# Shaping a minibinder for a Pseudomonas ADF-H protein

The target is an ADF-H domain-containing protein from Pseudomonas.

Target sequence: MLMPDFAVSWSGTRLIWTRMMAMASTGVLVADECRNAYNSLKLSKALRYIVFKVSDDYKEVVVESTGDRSATYEDFLSALTPRDARYAVVDFEFETAEGRRNKILFIAYITDSVSQRKRMVYASSKDALKVALTGISLEIQATEKDELEYDLVLAKVSKGLAIR

Starting minibinder, 90 residues: SLEELELGFEFVLQYAVRYIKKENEKNPDFEITDEGFEKVYNESAKKFIKDFGFSKKESKEMMSYLQKKKKEYRKPLILFLQVFLNKFKQ

Modelled complex:
Amino acid sequence: MLMPDFAVSWSGTRLIWTRMMAMASTGVLVADECRNAYNSLKLSKALRYIVFKVSDDYKEVVVESTGDRSATYEDFLSALTPRDARYAVVDFEFETAEGRRNKILFIAYITDSVSQRKRMVYASSKDALKVALTGISLEIQATEKDELEYDLVLAKVSKGLAIR
Amino acid sequence: SLEELELGFEFVLQYAVRYIKKENEKNPDFEITDEGFEKVYNESAKKFIKDFGFSKKESKEMMSYLQKKKKEYRKPLILFLQVFLNKFKQ
């Protein structure tokens, strides 16, 4: 009976109430394939990168594509669909004075070209995905691929480390 | 835009439900009072704005709009959150 009482209290905003109840009660789900692919990247060391997307119906995060250990960082960047929105993880490899290092990066690539609803869905679903992906070293948000250029990312991941 | 502001309000409510779920997990006796509602709503609005990555100017505009909606819909919003809190306690 609480639902009818709220509807009466909210008489001028019925459409907003319906949308709020739907959004708050279900949320975006993380498909099992996302965890499985991440385990292949983190634990099995089989993957270099994973590209995730929110399904077209906005109900779940799914795996769109992956790259094996032969994939380069440039291959990863090419896998991000331009003028769209994606999440990704990449096992970022770089050289330091102490040798080769790897760090798992989470990328939220959300361009200004997508609808406002799509932008907000990606912004609001990020934490649900990240909870499923333990061991992320650094998160990077980007609206353009230029923000993900190798040297810029290297500077972020190597902060406080001696490189070259 | 007005579309962006209206969507922001909808998403802040989703954030608020997530917030109270987490608080209830920490303290099963957690309740939503008038004062507690202010904290829940304001913290949820701040986190949403941060997650979305609004510019400084856009953040001010969105927060102003969200505060206006908080005042306009205060009683229904408290009842809305209490419905979800009761679900989490079951």
């Amino acid at each position: 009976m609480l639902m009818p009482d709220f509807a009466v209290s909210w008489s001028g905003t019925r459409l907003i109430w319906t949308r709020m109840m739907a959004m708050a009660s279900t949320g975006v789900l993380v498909a099992d394939e996302c965890r499985n692919a991440y385990n292949s990247l983190k634990l099995s060391k089989a993957l270099r990168y994973i590209v995730f997307k929110v399904s077209d119906d906005y109900k779940e995060v799914v795996v769109e594509s992956t790259g094996d250990r032969s994939a380069t960082y440039e291959d990863f960047l090419s896998a991000l669909t331009p003028r769209d929105a994606r999440y990704a993880v990449v096992d970022f490899e770089f050289e330091t004075a102490e040798g080769r290092r790897n760090k798992i990066l989470f990328i939220a690539y959300i361009t200004d070209s997508v609808s406002q609803r799509k932008r907000m869905v990606y912004a609001s679903s990020k934490d649900a995905l990240k909870v499923a992906l333990t061991g992320i070293s650094l998160e990077i948000q980007a609206t353009e691929k230029d923000e993900l250029e190798y040297d810029l990312v290297l500077a972020k991941v190597s902060k406080g480390l001696a490189i070259r | 835009s007005l579309e962006e502001l209206e969507l922001g309000f909808e998403f802040v409510l989703q954030y608020a439900v997530r917030y109270i779920k987490k608080e209830n997990e920490k303290n099963p006796d957690f309740e939503i009072t008038d004062e507690g509602f202010e904290k829940v709503y304001n913290e949820s609005a701040k986190k949403f704005i941060k997650d979305f990555g609004f510019s400084k100017k856009e953040s001010k505009e969105m927060m102003s709009y969200l505060q206006k909606k908080k005042k306009e819909y205060r009683k229904p919003l408290i009842l809305f959150l209490q419905v979800f809190l009761n679900k989490f306690k079951q």

All structures and binding effects here are predictions drawn from computer-modelled interfaces, not measurements.

## Charged residues on binder helix 1

Round 1. Does E10K bring about stronger binding than that of the starting design?

Result: No, predicted binding weakens. Binder E10 forms a salt bridge with target R117, and with lysine in its place the binder cannot be positioned reliably. Reversing the charge probably turns an attraction into a repulsion. The starting design remains the template, meaning the best design so far, on which each substitution is made and judged.

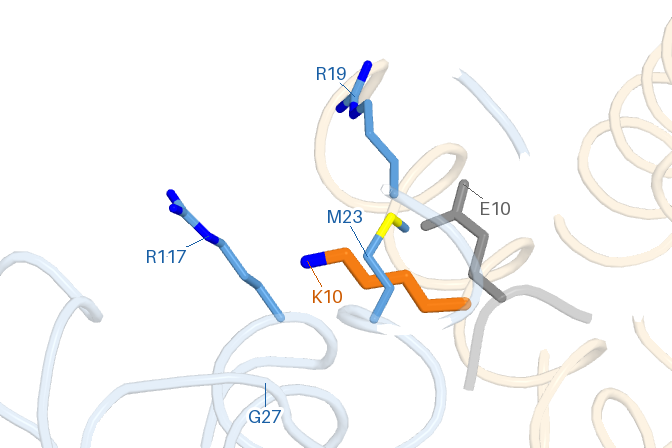
E10K with target R19, M23, G27 and R117; in close-ups the old side chain is gray, the new one orange and target residues blue. In every panel, a dashed line is a polar contact in that particular model; only those that persist from model to model count as bonds in the text.

Round 2. Would you expect R18K to help this binder engage the target?

Result: No, it is predicted to hinder engagement. Binder R18 donates a hydrogen bond to the backbone of target S124, while the lysine variant has no dependable modelled arrangement. Both residues are positive, which suggests that arginine's reach and broad hydrogen-bonding tip matter beyond its charge.

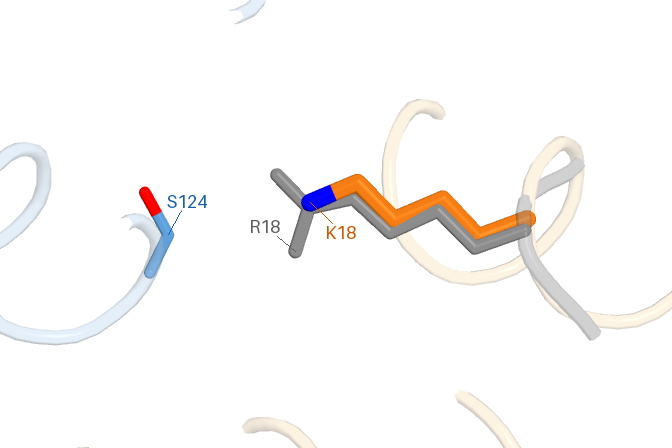
R18K shown with target S124.

## Binder helices 3 and 1 along the target's N-terminal region

Round 3. Is binding to the target worse or better with L79G?

Result: Neither; predicted binding is about the same, so the template stays. L79, on binder helix 3, rests against target F6, whereas glycine only grazes that ring. Removing the whole side chain costs little, so this contact appears to be a minor one.

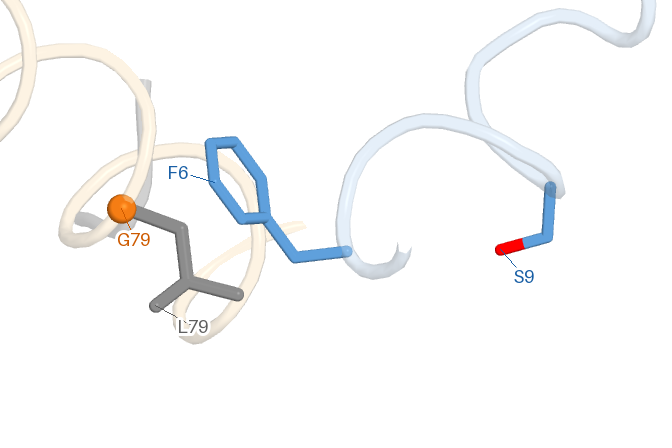
L79G beside target F6 and S9.

Round 4. How would you characterise the binding outcome of V83A?

Result: Essentially unchanged binding in the model. Binder V83 has no consistent partner on the target. Alanine brushes target P4, and binder F80 picks up a contact with target F6, but these adjustments give no clear advantage.

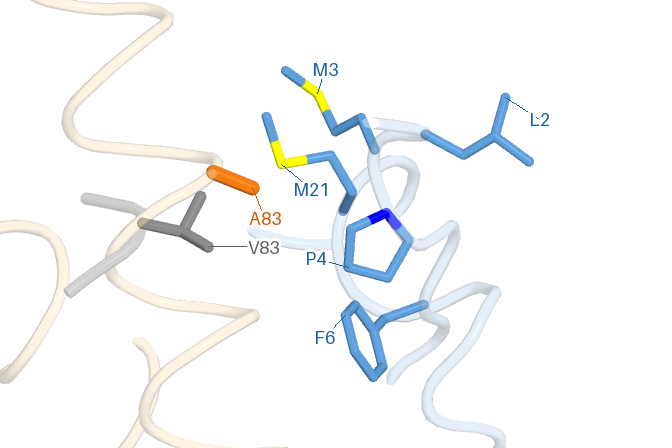
V83A with target L2, M3, P4, F6 and M21.

Round 5. Is Q14F likely to be harmful to binding?

Result: No, it is predicted to be neutral. Q14, on binder helix 1, lightly contacts target M23, G27 and S124. Phenylalanine settles against target M20, M21 and A24, a nonpolar patch suited to an aromatic ring, and the binder shifts. Binder F9, E10 and F11 gain contacts with target W10, W17 and M20, respectively, while binder P76 leaves target W10 and binder F84 leaves target A24. The gains and losses may simply cancel.

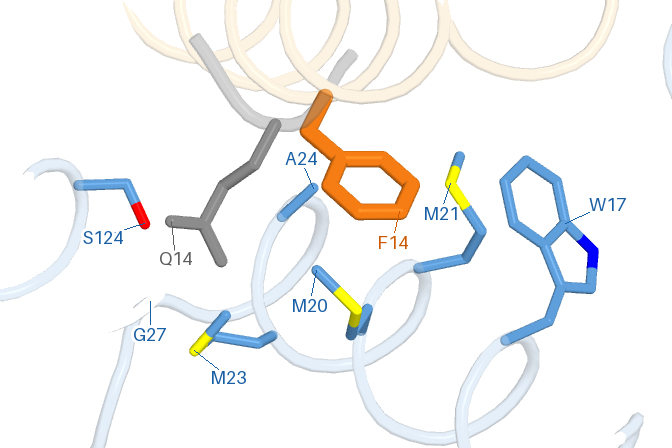
Q14F with target residues including W17, M20, M21, M23 and A24.

Round 6. Does L79E bring about stronger binding than that of the template?

Result: No; computed binding roughly matches the template's. Glutamate lies against target F6 as leucine does, and binder Q14 and P76 gain packing with target M23 and F6, respectively. Since both glycine and a charged residue are tolerated, binder position 79 seems undemanding.

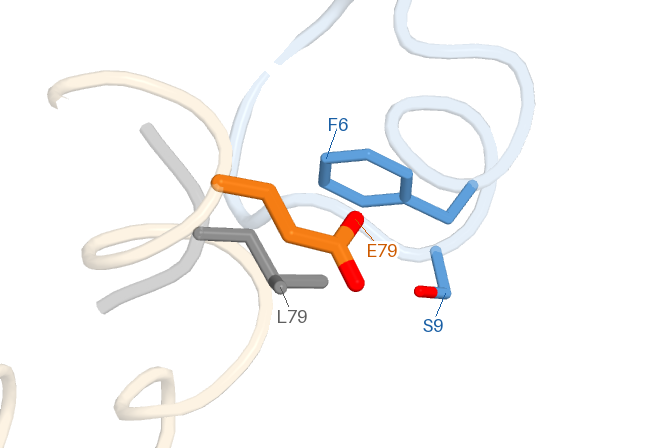
L79E next to target F6 and S9.

## Around target Q116 and M120

Round 7. Would you expect L7V to help the binder engage the target?

Result: No, it is expected to get in the way. L7, on binder helix 1, nestles against target Q116, R117 and M120. The valine variant's placement is too uncertain to read contacts from. Valine is shorter and less comfortable in a helix, so it may fail to fill the space or may unsettle the backbone.

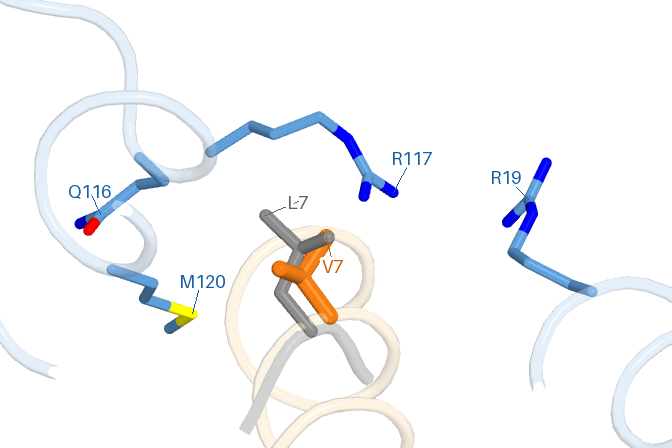
L7V with target R19, Q116, R117 and M120.

Round 8. Is binding worse or better with F52V+V83H?

Result: Better in the prediction, and this variant becomes the template. F52, on binder helix 2, sits against target R119 and M120; valine keeps both and adds A123. On helix 3, histidine makes glancing contact with target M1 and M21, where V83 has no regular partner.

Elsewhere, binder Y15 gains a hydrogen bond to the backbone of target A123, the backbone of binder D51 bonds to target Q141, and binder F54 meets target Q116. Binder E10 loses its salt bridge with target R117. A smaller residue at 52 may let the binder seat differently, but the substitutions arrive together, so neither can take the credit alone.

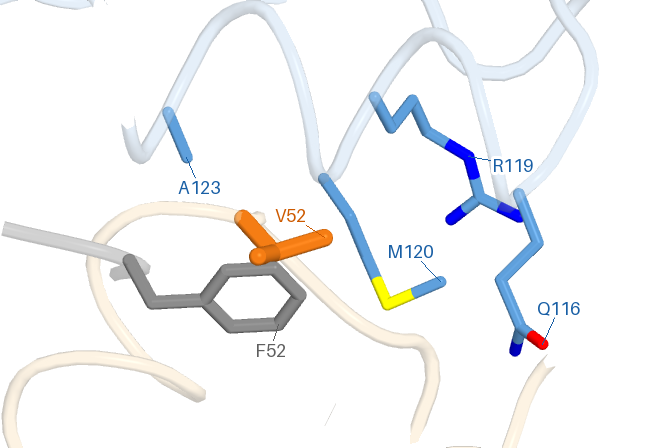
F52V among target Q116, R119, M120 and A123.

Round 9. What is the binding outcome of E4N?

Result: Improved predicted binding, so N4 is carried forward. In the current template, binder E4 leans on target Q116 without a hydrogen bond. Asparagine keeps the contact, forms that bond and also touches target M120. Its short, neutral amide can both donate and accept hydrogen bonds, which plausibly suits a spot between a glutamine and a methionine.

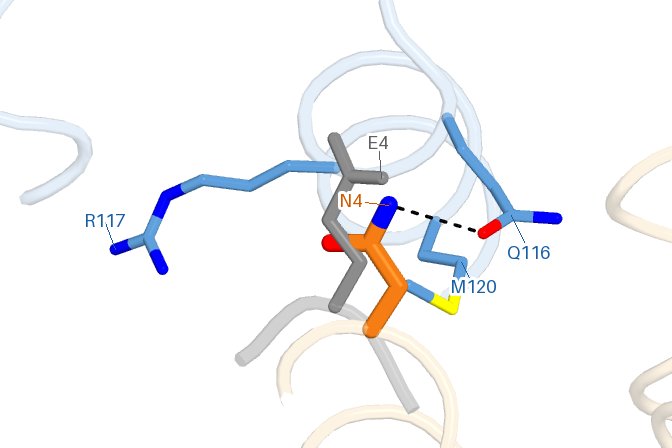
E4N with target Q116, R117 and M120.

## Binder helix 3 and the first turns of helix 1

Round 10. Is P76W likely to harm binding?

Result: No, it is modelled as neutral, and proline stays. Binder P76 contacts target F6 and W10. Tryptophan keeps F6 and exchanges W10 for target T13 and W17. The much larger side chain seems to trade one set of contacts for another of similar worth.

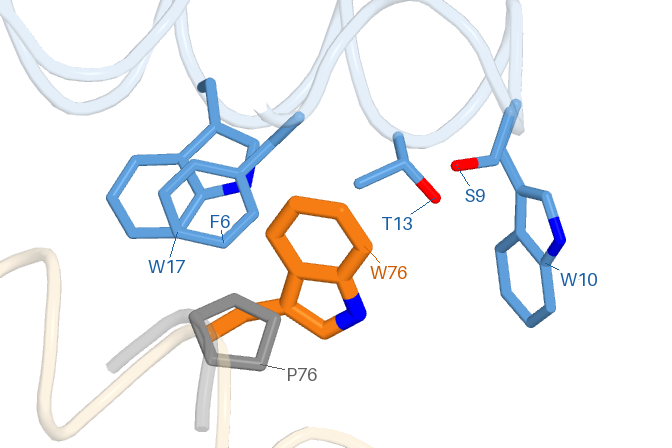
P76W with target F6, S9, W10, T13 and W17.

Round 11. Does N4D+F84L give stronger binding than the template?

Result: No; predicted binding is about level, and the pair is set aside. Aspartate at binder position 4 still lies against target Q116 and M120 but lacks the hydrogen bond to Q116. Leucine at 84 retains phenylalanine's contact with target M21 and loses the one with A24. The contacts do not explain why these losses cost so little.

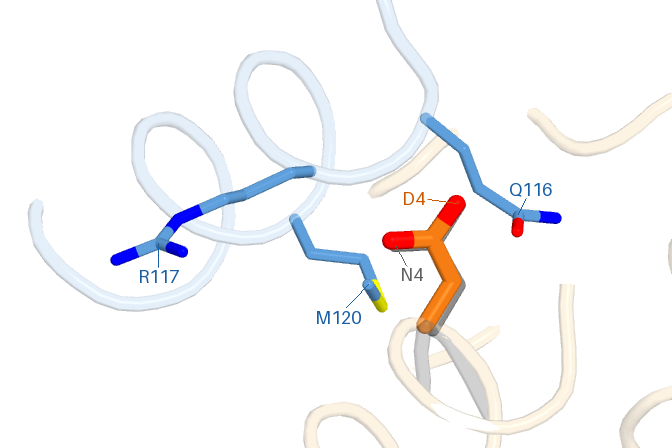
N4D alongside target Q116, R117 and M120.

Round 12. Would you expect Y73W to help engagement?

Result: No, modelled engagement seems unaffected. Binder Y73 only skims target W10, while tryptophan lies across target G12 and T13. These small residues offer limited nonpolar surface, which may be why the closer contact brings no clear benefit.

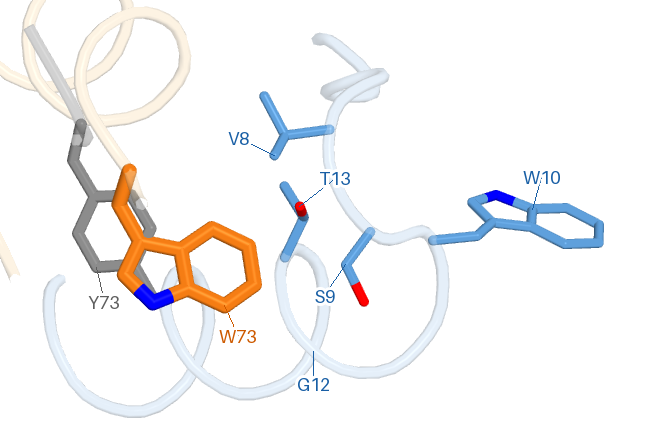
Y73W near target V8, S9, W10, G12 and T13.

Round 13. Is binding to the target worse or better with Y73H+P76E?

Result: Neither; the computed outcome is about the same. At binder position 73, histidine gives up a faint contact with target W10 and finds no lasting replacement. At 76, glutamate swaps proline's packing against target F6 and W10 for a hydrogen bond to target T13. This stretch of helix 3 appears to accept quite varied chemistry.

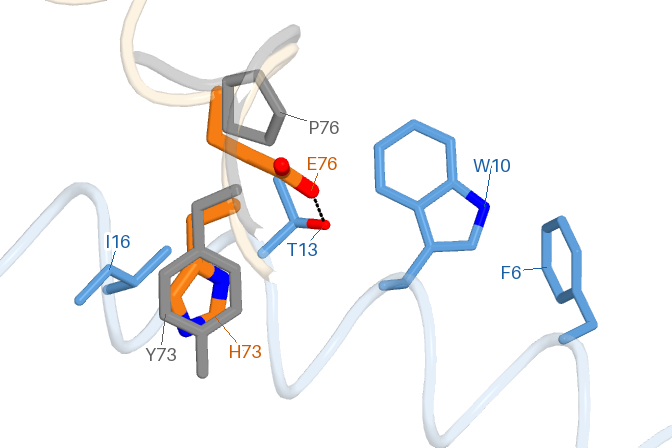
Y73H+P76E with target F6, W10, T13 and I16.

Round 14. How would you characterise the outcome of E10K on the current template?

Result: Improved binding in the model, and K10 joins the template. Here binder E10 forms a salt bridge with target R19 and rests against target M23. Lysine gives up the bridge, keeps M23 and hydrogen-bonds to target T26. Binder R18 also gains contact with target D127, and binder P76 with target I16.

The same substitution ranks worse in round 1, where E10 pairs with target R117. That pairing disappears in round 8, so the likely difference is the setting: lysine can now lay its hydrocarbon stem along a methionine and offer its amine to a polar partner.

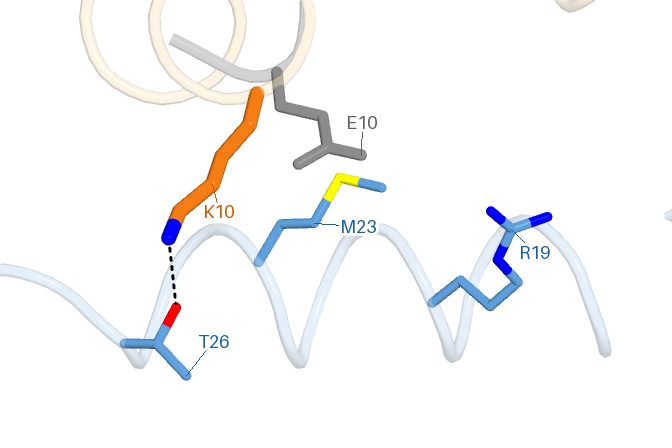
E10K with target R19, M23 and T26.

## The target helix from Q116 to S124

Round 15. Is E58L likely to be harmful to binding?

Result: Yes, it is predicted to be harmful. E58, on binder helix 3, hydrogen-bonds to target Q116 and forms a salt bridge with target R119. Leucine touches Q116 but can make neither polar interaction, and binder N4 loses its own bond to Q116. New hydrogen bonds from the backbones of binder V52 and G53 to target R119 apparently fail to compensate.

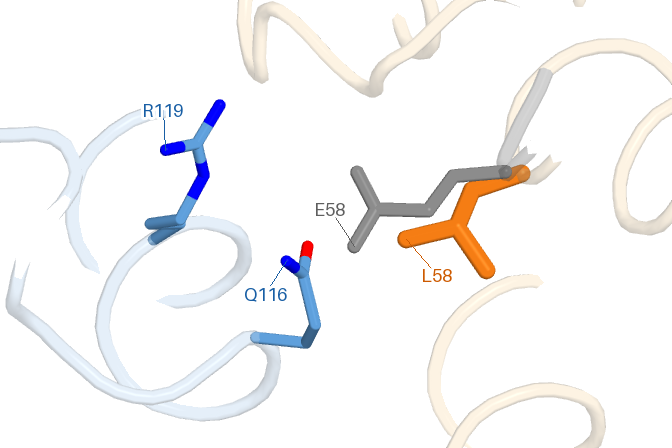
E58L beside target Q116 and R119.

Round 16. Does E58Y bring about stronger binding than that of the template?

Result: No, computed binding weakens, and E58 stays. Tyrosine hardly reaches target Q116 and forfeits the salt bridge with target R119. The backbones of binder V52 and G53 again bond to R119, binder N4 again loses its hydrogen bond, and binder F84 parts from target A24. Together, the two replacements suggest that this site favors a carboxylate over uncharged bulk.

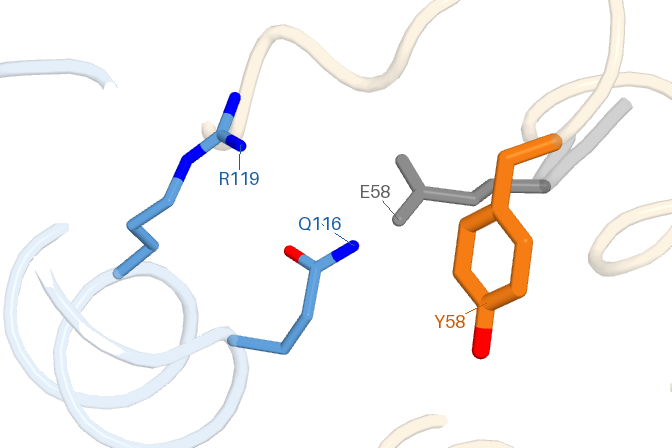
E58Y shown with target Q116 and R119.

Round 17. Would you expect F48H to help this binder engage the target?

Result: No, the prediction is that it hinders engagement. F48, on binder helix 2, presses against target M120. Histidine instead hydrogen-bonds to target S124, while binder N4 loses contact with target M120 and binder F84 with target A24. Phenyl rings pair well with methionine, and the new polar bond is probably poor payment for leaving M120 less covered.

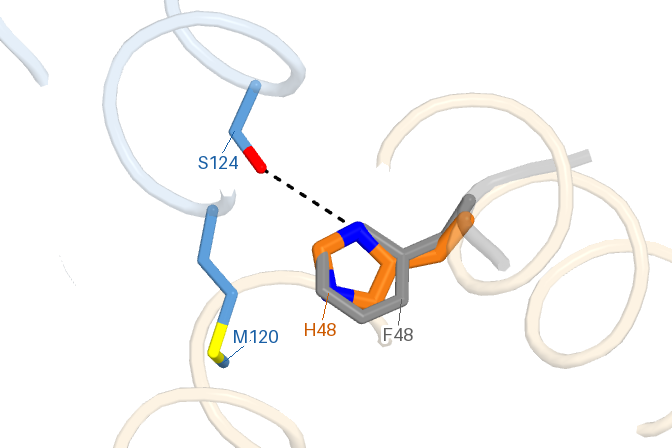
F48H with target M120 and S124.

## The patch at target M20 and M21

Round 18. Is binding worse or better with F80L?

Result: Better, as modelled, and L80 is kept. F80, on binder helix 3, contacts target M20, M21 and A24. Leucine retains the methionines, while binder L13 and Q14 now meet target A24; binder K10 loses its hydrogen bond to target T26. The smaller side chain may leave helix 1 room to close in on the target while keeping the patch covered.

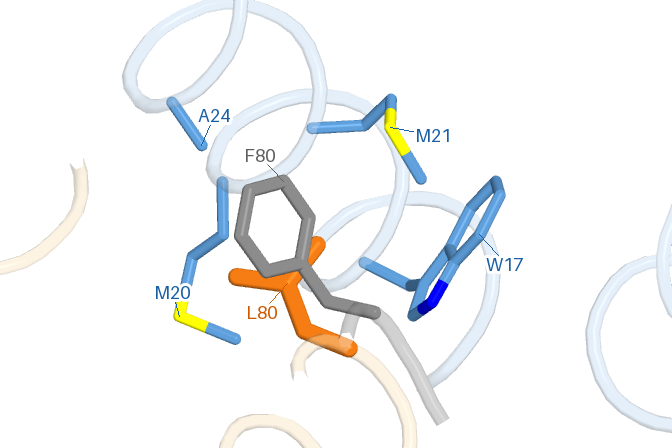
F80L among target W17, M20, M21 and A24.

## What this target wants from a binder

The top-ranked variant carries E4N+E10K+F52V+F80L+V83H. Its predicted binding is far better than the starting design's, and its interface is modelled with confidence.

Final sequence: SLENLELGFKFVLQYAVRYIKKENEKNPDFEITDEGFEKVYNESAKKFIKDVGFSKKESKEMMSYLQKKKKEYRKPLILLLQHFLNKFKQ

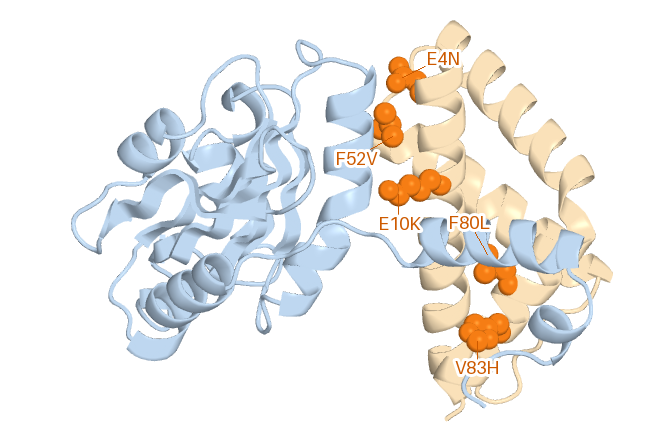
The whole final complex, with the target pale blue, the binder pale orange and side chains that differ from the start as orange spheres.

The predictions favor nonpolar cover over two methionine-bearing surfaces. Around target M120, that cover comes from binder L7, F11, F48, V52 and F54, with leucine preferred to valine at 7 and phenylalanine to histidine at 48. Across target M20, M21, M23 and A24, it comes from binder residues including F9, L13, L77, L80 and F84. Fit seems to count for more than size: leucine outranks phenylalanine at 80, and valine at 52 is favored in combination with histidine at 83.

Beside these surfaces, the predictions favor particular polar side chains on the binder: glutamate at 58 for target Q116 and R119, and a short residue such as asparagine at 4 for target Q116. Arginine is preferred at binder position 18, where it ends up in a salt bridge with target D127. Lysine is favored at 10 only in the later template, where the glutamate it replaces no longer pairs with target R117.

The modelled outcomes argue against shortening binder L7, making F48 polar, exchanging R18 for lysine or putting an uncharged, bulky residue at 58. Binder positions 73, 76 and 79 tolerate the varied side chains tried, but larger aromatic rings at 14, 73 or 76 bring no predicted gain.